A tryptophan on one of the target's helices is the landmark of this site, with more tryptophans and several charged residues along the same helix and a strand nearby. The target is a secreted protein, shown here possibly as a single domain, and the binder is a 118-residue nanobody. Every structure and every shift in binding described below is a model's prediction, and none has been measured.

Target sequence: MHDEFLCHVTAYGTCGGRRIGVPLGTYRAPTLALALWWLRDRASWIAERLDPHPEAEHFPPSALVPVAATVPDVPTVLRTWCGDARQQELVAEQLAAGRLIRIATSDDTTEYELLAESIDAMRMQRTIPALVVPVA

Starting nanobody: QVQLVESGGGLVQPGGSLRLSCVASGFTISDYMMNWFRQAPGKEREFVAGVGSSGGDTYYADSVKGRFTVSRDDAKNTVYLQMNSLKPEDTGVYYCKRPDFEFNDDLWGQGTQVTVSS

Structure prediction before any mutation:
């Protein structure tokens, strides 16, 4: 009998003064490694939809008006998390210990939330406060 | 109507090769991670390989790592599994899967039989 992991990714926005969650995916992963891989895939997918040209974070001198008044925090945060081996190891350790993993980041309009939890830990009520990924 | 259709299975000798295809219709695979699973007789389905929605990123079960290669061609809406150095324990029905629990059920293909035998 092998533990499985339930993963959720949701975008939350405000529409007409209400907070609305839009599911971006759910995965019942057969292993911890597949759960984390799926979360990184969803994170990368969000980042790509928001910022398909990440190397274009600077504009030519002729465009001195800062069109980057909206810093692309969400794509940068998600891509950094995906590539940060230390954070990936920390998340893996916490998930293996039965803790709810929550990675959340937001821009001015939308919060993106990535969740994972061991199904065995969830049933035994061993859920521990989520790990919040510090953003740069 | 959404569906996945696998093809390319068959009978092959140990050490041989096969290439499986999974053609998707009714949706665009570019937004999804796509997986391959297999099921041997009397056993549960097991993960084999997956390719991420961002292209190029792959993941393999330990039992097939180095022997199998998963890939996707989003323009053809197709996922591939190249299987080399096949062993008798690779025998089973191979399924393509879109892992998306939100719609009540993951989307599975009908499967293609792979038999590795002398």
């Amino acid at each position: 009998m092998h533990d499985e992991f339930l993963c959720h990714v949701t975008a939350y926005g405000t529409c007409g003064g209400r907070r609305i969650g839009v599911p971006l995916g759910t995965y019942r992963a057969p292993t911890l490694a597949l759960a984390l891989w799926w979360l990184r895939d969803r994170a990368s997918w969000i980042a790509e939809r928001l910022d398909p040209h990440p190397e274009a974070e600077h504009f030519p001198p002729s465009a001195l008006v800062p069109v980057a008044a909206t810093v692309p925090d969400v794509p940068t945060v998600l891509r950094t998390w995906c590539g940060d081996a230390r954070q990936q190891e920390l998340v893996a350790e916490q998930l293996a210990a039965g803790r709810l993993i929550r990675i959340a980041t937001s821009d001015d309009t939308t919060e993106y939330e990535l969740l994972a939890e061991s199904i065995d830990a969830m049933r035994m009520q061993r859920t521990i406060p989520a790990l919040v990924v510090p953003v740069a | 109507q959404v569906q996945l259709v696998e093809s390319g299975g068959g009978l092959v000798q140990p050490g041989g090769s096969l290439r499986l295809s999974c053609v998707a219709s009714g949706f665009t695979i570019s937004d999804y991670m796509m997986n391959w699973f297999r099921q041997a007789p009397g056993k549960e389905r097991e993960f084999v390989a997956g390719v991420g929605s961002s292209g190029g990123d792959t993941y393999y079960a330990d039992s097939v790592k180095g022997r199998f290669t998963v890939s996707r061609d989003d323009a053809k809406n197709t996922v591939y599994l190249q299987m080399n150095s096949l062993k008798p324990e690779d025998t089973g029905v191979y399924y393509c899967k879109r892992p998306d629990f939100e719609f009540n059920d993951d989307l599975w293909g009908q499967g293609t039989q792979v038999t590795v035998s002398s």

Residues are numbered sequentially along each chain, with no antibody numbering scheme. At the start, the landmark, target W37, is met by M33 of the binder's CDR1 loop and by D57 and Y59 of CDR2. Binder S53 hydrogen-bonds to target D41, binder D31 reaches target R42 and W45, and binder P99, in CDR3, rests on target Y27. Each mutant is built on the best design so far, called the working design, and compared with it.

Problem: What does Y59W, in the binder's CDR2, do to predicted binding?

Solution: Predicted binding is greatly reduced. The tyrosine lies against target L34 and W37. Tryptophan keeps both and adds target A33, while binder D31 gains a salt bridge to target R49. These contacts do not explain the drop, though the larger double ring may fit awkwardly against the helix.

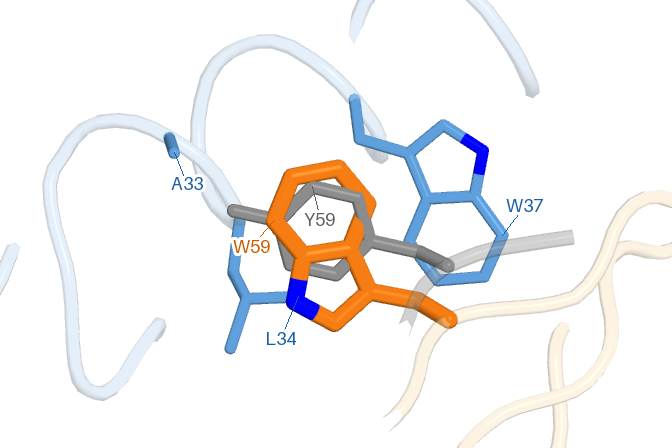
Y59W beside target A33, L34 and W37, with the old side chain in gray, the new one in orange and target residues in blue. The close-ups each come from a single predicted structure, whose polar contacts are dashed; the discussion ignores those that don't recur across predictions.

Problem: How does the binder fare with S53K in CDR2 and P99M in CDR3 together?

Solution: This mutant scores far below the working design. S53 holds target D41 through side-chain and backbone hydrogen bonds, and P99 sits against target Y27. With both replaced, the model cannot place the binder reliably. Lysine may be too long despite its complementary charge, or the loop may need proline's rigidity, but the two effects cannot be separated.

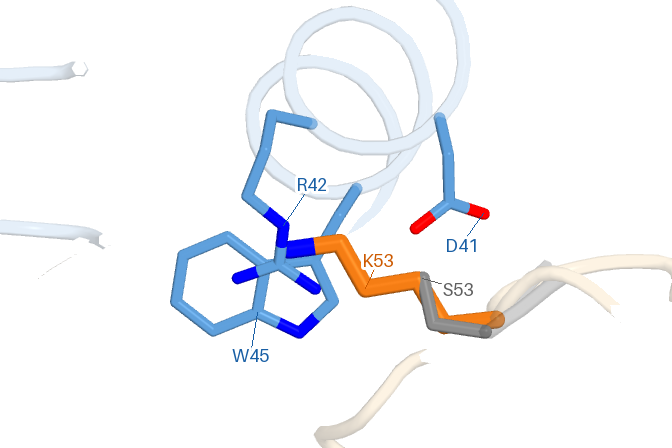
S53K near target D41, R42 and W45, with the mutant laid onto the earlier design's pose.

Problem: What happens when Y59F removes the hydroxyl from the binder's tyrosine?

Solution: Predicted binding is essentially unchanged, and the working design keeps Y59. Phenylalanine covers target L34 and W37 as tyrosine does and also touches A33, and the salt bridge from binder D31 to target R49 appears again. Tryptophan makes the same contacts with a very different outcome, which suggests that the size and shape of the ring matter more than the hydroxyl.

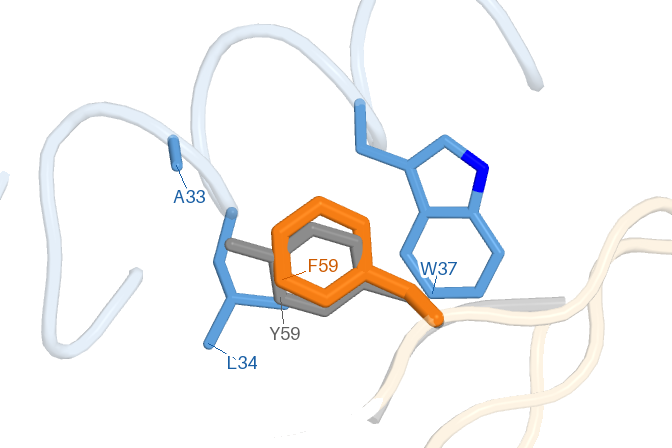
Y59F with target A33, L34 and W37.

Problem: What is the effect of D57Y in the binder's CDR2?

Solution: By the model, the mutant is much less likely to bind. The aspartate hydrogen-bonds to target W37, whose ring NH is a natural partner for a carboxylate. With tyrosine there is no dependable pose to inspect. A short polar side chain probably suits this edge of the tryptophan better than a bulky ring.

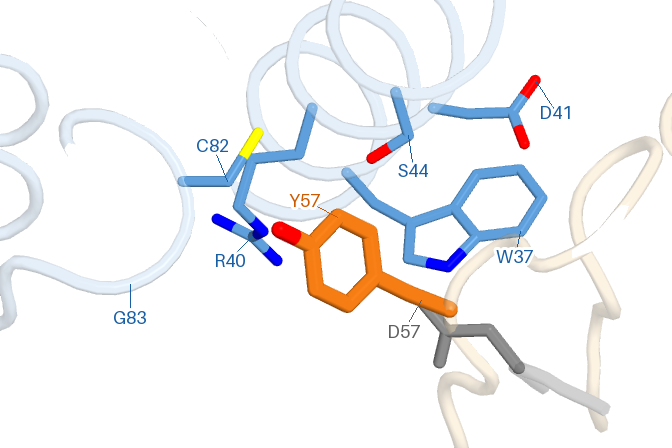
D57Y with target W37, R40, D41, S44, C82 and G83.

Problem: How do K97L and D100S, both in the binder's CDR3, compare with the working design?

Solution: The pair scores above it, and both changes are carried forward. Neither lysine nor leucine at 97 has a lasting contact with the target. D100 only grazes target T26, whereas S100 forms a backbone-to-backbone hydrogen bond with this strand residue. Binder M33 and N35 now lie against target Y27, and binder F47 reaches target P30, although M33 loses target D41. The binder seems to settle closer to the strand, but this mutant alone cannot show which change is responsible.

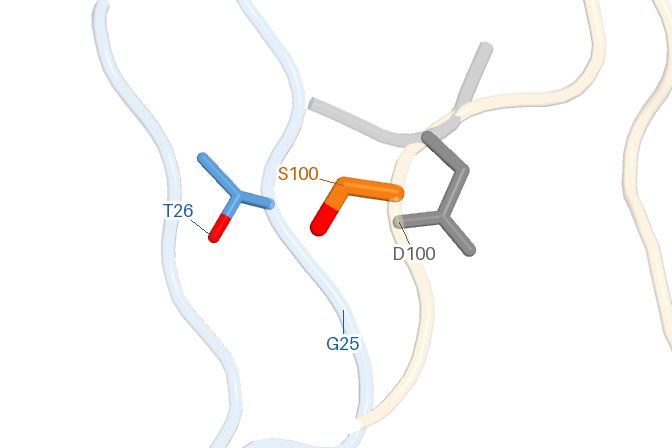
D100S beside target G25 and T26.

Problem: What follows from adding two aspartates to the binder's CDR2, G52D and S54D?

Solution: The mutant is far inferior by the score. G52 only brushes target W37 and D41, and S54 brushes target D41 and S44. After the changes, no trustworthy pose emerges. New negative charges near target D41 and E48 could be repelled, and glycine's position may have no room for a side chain. Either change could be the cause.

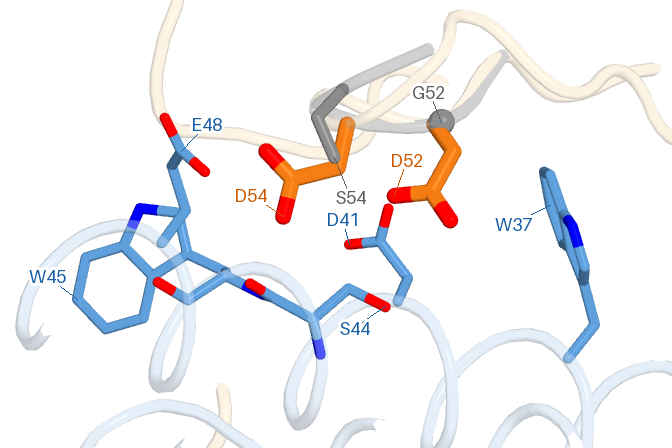
G52D and S54D near target W37, D41, S44, W45 and E48, with the mutant laid onto the earlier design's pose.

Problem: Where does M33W, in the binder's CDR1, leave predicted binding?

Solution: It is sharply reduced. Methionine nestles among three aromatic residues of the target, Y27, W37 and W38, and the tryptophan mutant finds no convincing placement. A slender, flexible chain can presumably follow the gaps between those rings in a way that a rigid ring cannot.

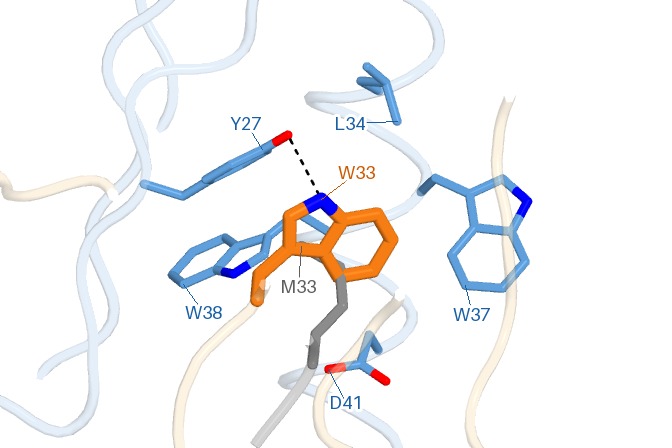
M33W among target Y27, L34, W37, W38 and D41.

Problem: How does the model respond to Y32R in the binder's CDR1?

Solution: The mutant scores below the working design. Y32 makes only glancing contact with target R42, and arginine makes no consistent contact at all. Its neighbours shift too: binder D31 loses its hydrogen bond and packing with target W45, and binder M33 trades target Y27 for D41. Binder D57 gains a hydrogen bond to target W37 and binder F103 touches target V22, evidently without making up the loss. The tyrosine may help position CDR1, and a positive charge near target R42 may be unwelcome.

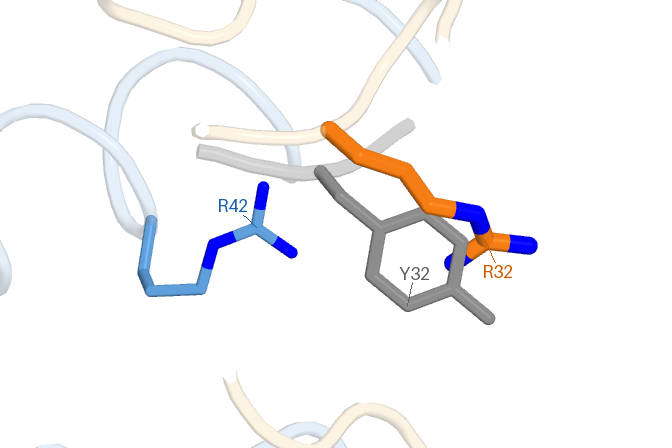
Y32R near target R42.

Problem: What does D31T do in the same binder loop?

Solution: The score is about level, so D31 stays. Threonine keeps the backbone hydrogen bond to target R42 and the packing against target W45, but gives up the hydrogen bond to W45. Binder D57 meanwhile gains one to target W37. The backbone bond and the packing appear to count for more here than the carboxylate.

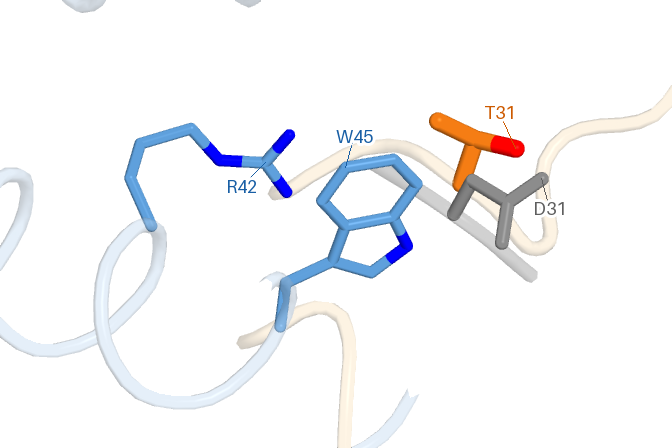
D31T with target R42 and W45.

Problem: What happens when S100D restores the binder's original aspartate while L97 remains?

Solution: Predicted binding is reduced. The backbone hydrogen bond to target T26 fades to a slight touch. Binder M33 and N35 lose target Y27, binder F47 loses target P30, and M33 returns to target D41. This undoes the contact shifts seen with K97L and D100S and shows that serine contributes in its own right. A small neutral side chain probably lets the loop approach the strand closely enough to pair backbones.

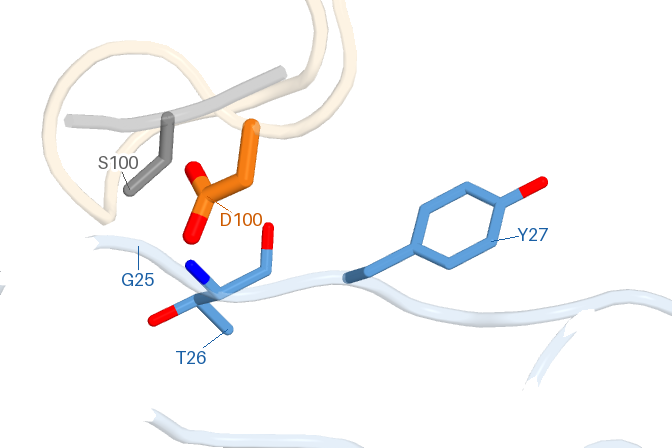
S100D beside target G25, T26 and Y27.

Problem: How does S53L, in the binder's CDR2, fare as a single change?

Solution: It falls far below the working design in score. Serine bonds to target D41 through both backbone and side chain, and in this design it also hydrogen-bonds to target R42. The leucine mutant cannot be positioned with any certainty. Leucine, like the lysine tried earlier, is larger and has no hydroxyl, so this charged spot seems to need a small hydrogen-bonding residue.

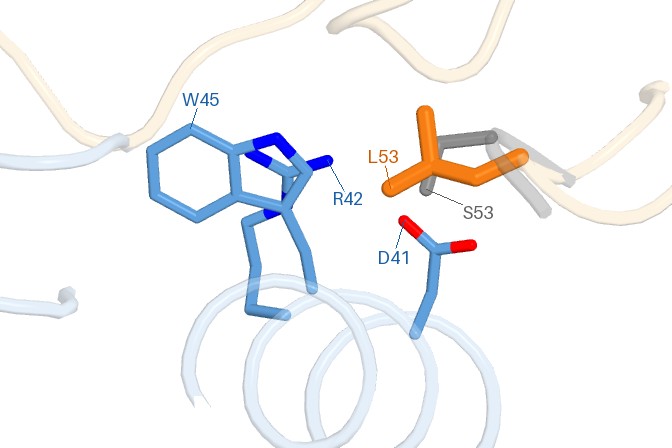
S53L near target D41, R42 and W45, with the mutant laid onto the earlier design's pose.

Problem: What does the model make of M33F in the binder's CDR1?

Solution: It finds the mutant far less likely to bind. Phenylalanine keeps methionine's contacts with target Y27, W37 and W38 and adds D41, so no lost partner accounts for the result. Taken with M33W, it suggests that this aromatic pocket prefers a flexible chain to another ring.

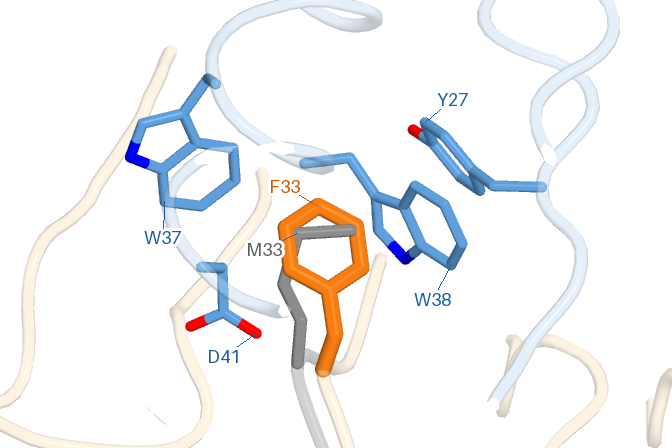
M33F among target Y27, W37, W38 and D41.

Problem: What is the combined effect of Y59I in the binder's CDR2 and E102V in its CDR3?

Solution: By the score, the pair is much inferior. Y59 spans target A33, L34 and W37 in the working design, while isoleucine reaches only L34 and W37. E102 forms a backbone-to-backbone hydrogen bond with target P23, and valine lacks this bond, leaning on target L24 instead. The binder's framework residue F37 also loses target P30. Both the helix and the strand contacts are disturbed, so neither change can be singled out.

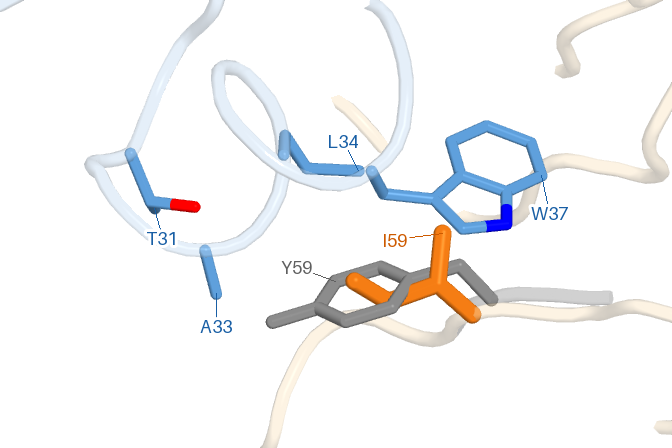
Y59I with target T31, A33, L34 and W37.

Problem: How does D57I, in the binder's CDR2, affect the prediction?

Solution: Predicted binding is greatly reduced. In the working design the aspartate lies against target W37, whereas isoleucine hardly meets it, and binder N35 loses target Y27. As with tyrosine, a more hydrophobic residue gains nothing from being next to a tryptophan. The position seems to favor a short polar group able to accept a hydrogen bond.

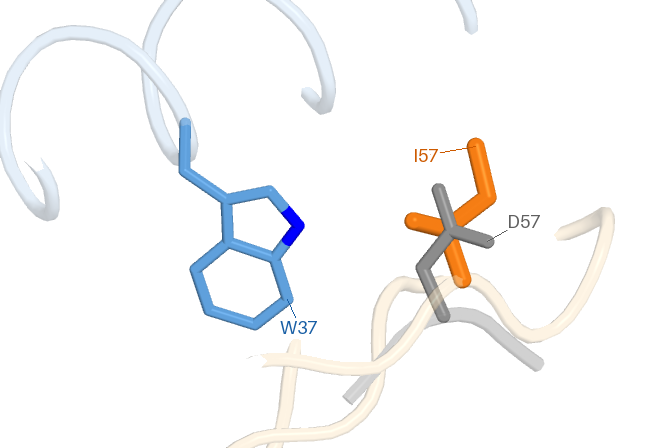
D57I beside target W37.

Problem: What does S54I do in the same binder loop?

Solution: Predicted binding is improved, and the mutant becomes the working design. Serine only skims target D41 and S44, while isoleucine settles against target S44, W45 and E48. Binder D57 also regains its hydrogen bond to target W37. The branched hydrocarbon probably covers an exposed patch made of the W45 ring and the nonpolar parts of its neighbours, which serine is too small to cover.

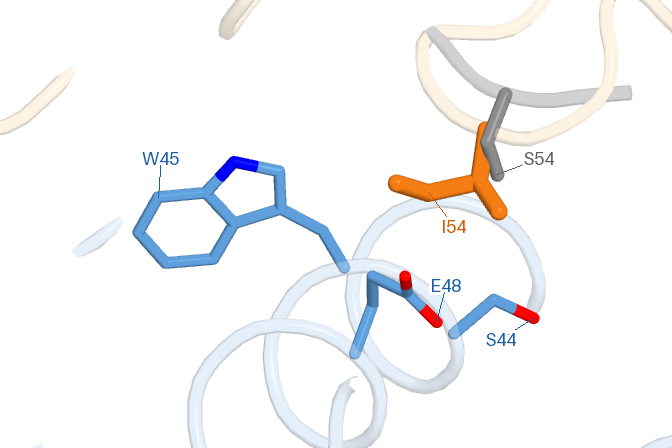
S54I against target S44, W45 and E48.

The best design overall carries S54I, K97L and D100S. It scores far above the starting nanobody, and the model is confident in its interface.

Final nanobody: QVQLVESGGGLVQPGGSLRLSCVASGFTISDYMMNWFRQAPGKEREFVAGVGSIGGDTYYADSVKGRFTVSRDDAKNTVYLQMNSLKPEDTGVYYCLRPSFEFNDDLWGQGTQVTVSS

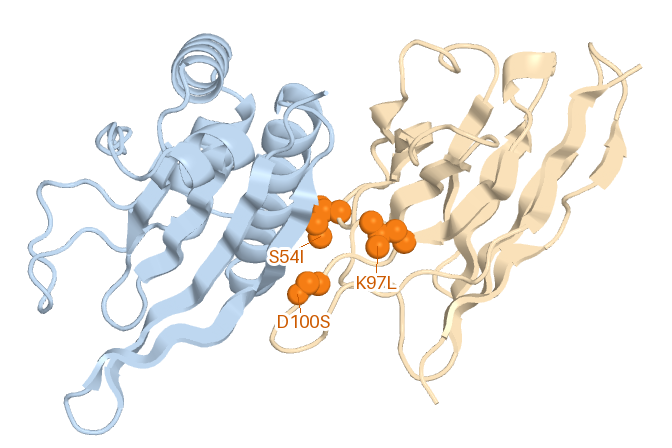
The whole final complex, with the target in pale blue, the binder in pale orange and the side chains that differ from the start as orange spheres.

The predictions favor a binder that engages both the target's helix and the strand beside it. On the helix, they favor flexible methionine at binder position 33 among target Y27, W37 and W38, and a single aromatic ring, tyrosine or phenylalanine, at 59 over target L34 and W37. Binder 53 is best left as serine for target D41 and R42, and 57 as aspartate for target W37, even though it sits near the like charge of target D41. Binder 54 suits a hydrophobic residue such as isoleucine against target W45. Binder 31 accepts aspartate or threonine, and 32 prefers tyrosine to arginine.

Along the strand, the model favors small, neutral serine at binder 100, pairing backbones with target T26. In the final design, binder E102 pairs likewise with target P23, binder N35 and P99 meet target Y27, and binder F101 bridges target L24 and W45. The benefit of binder L97 alone is untested.

The changes to avoid in the binder, by these predictions, are rings at 33, tryptophan at 59, bulky or hydrophobic replacements at 53 and 57, aspartate at 100, and aspartates at 52 and 54 together. Extra contacts are no guarantee of better predicted binding, and a side chain's fit to its particular spot seems to matter more.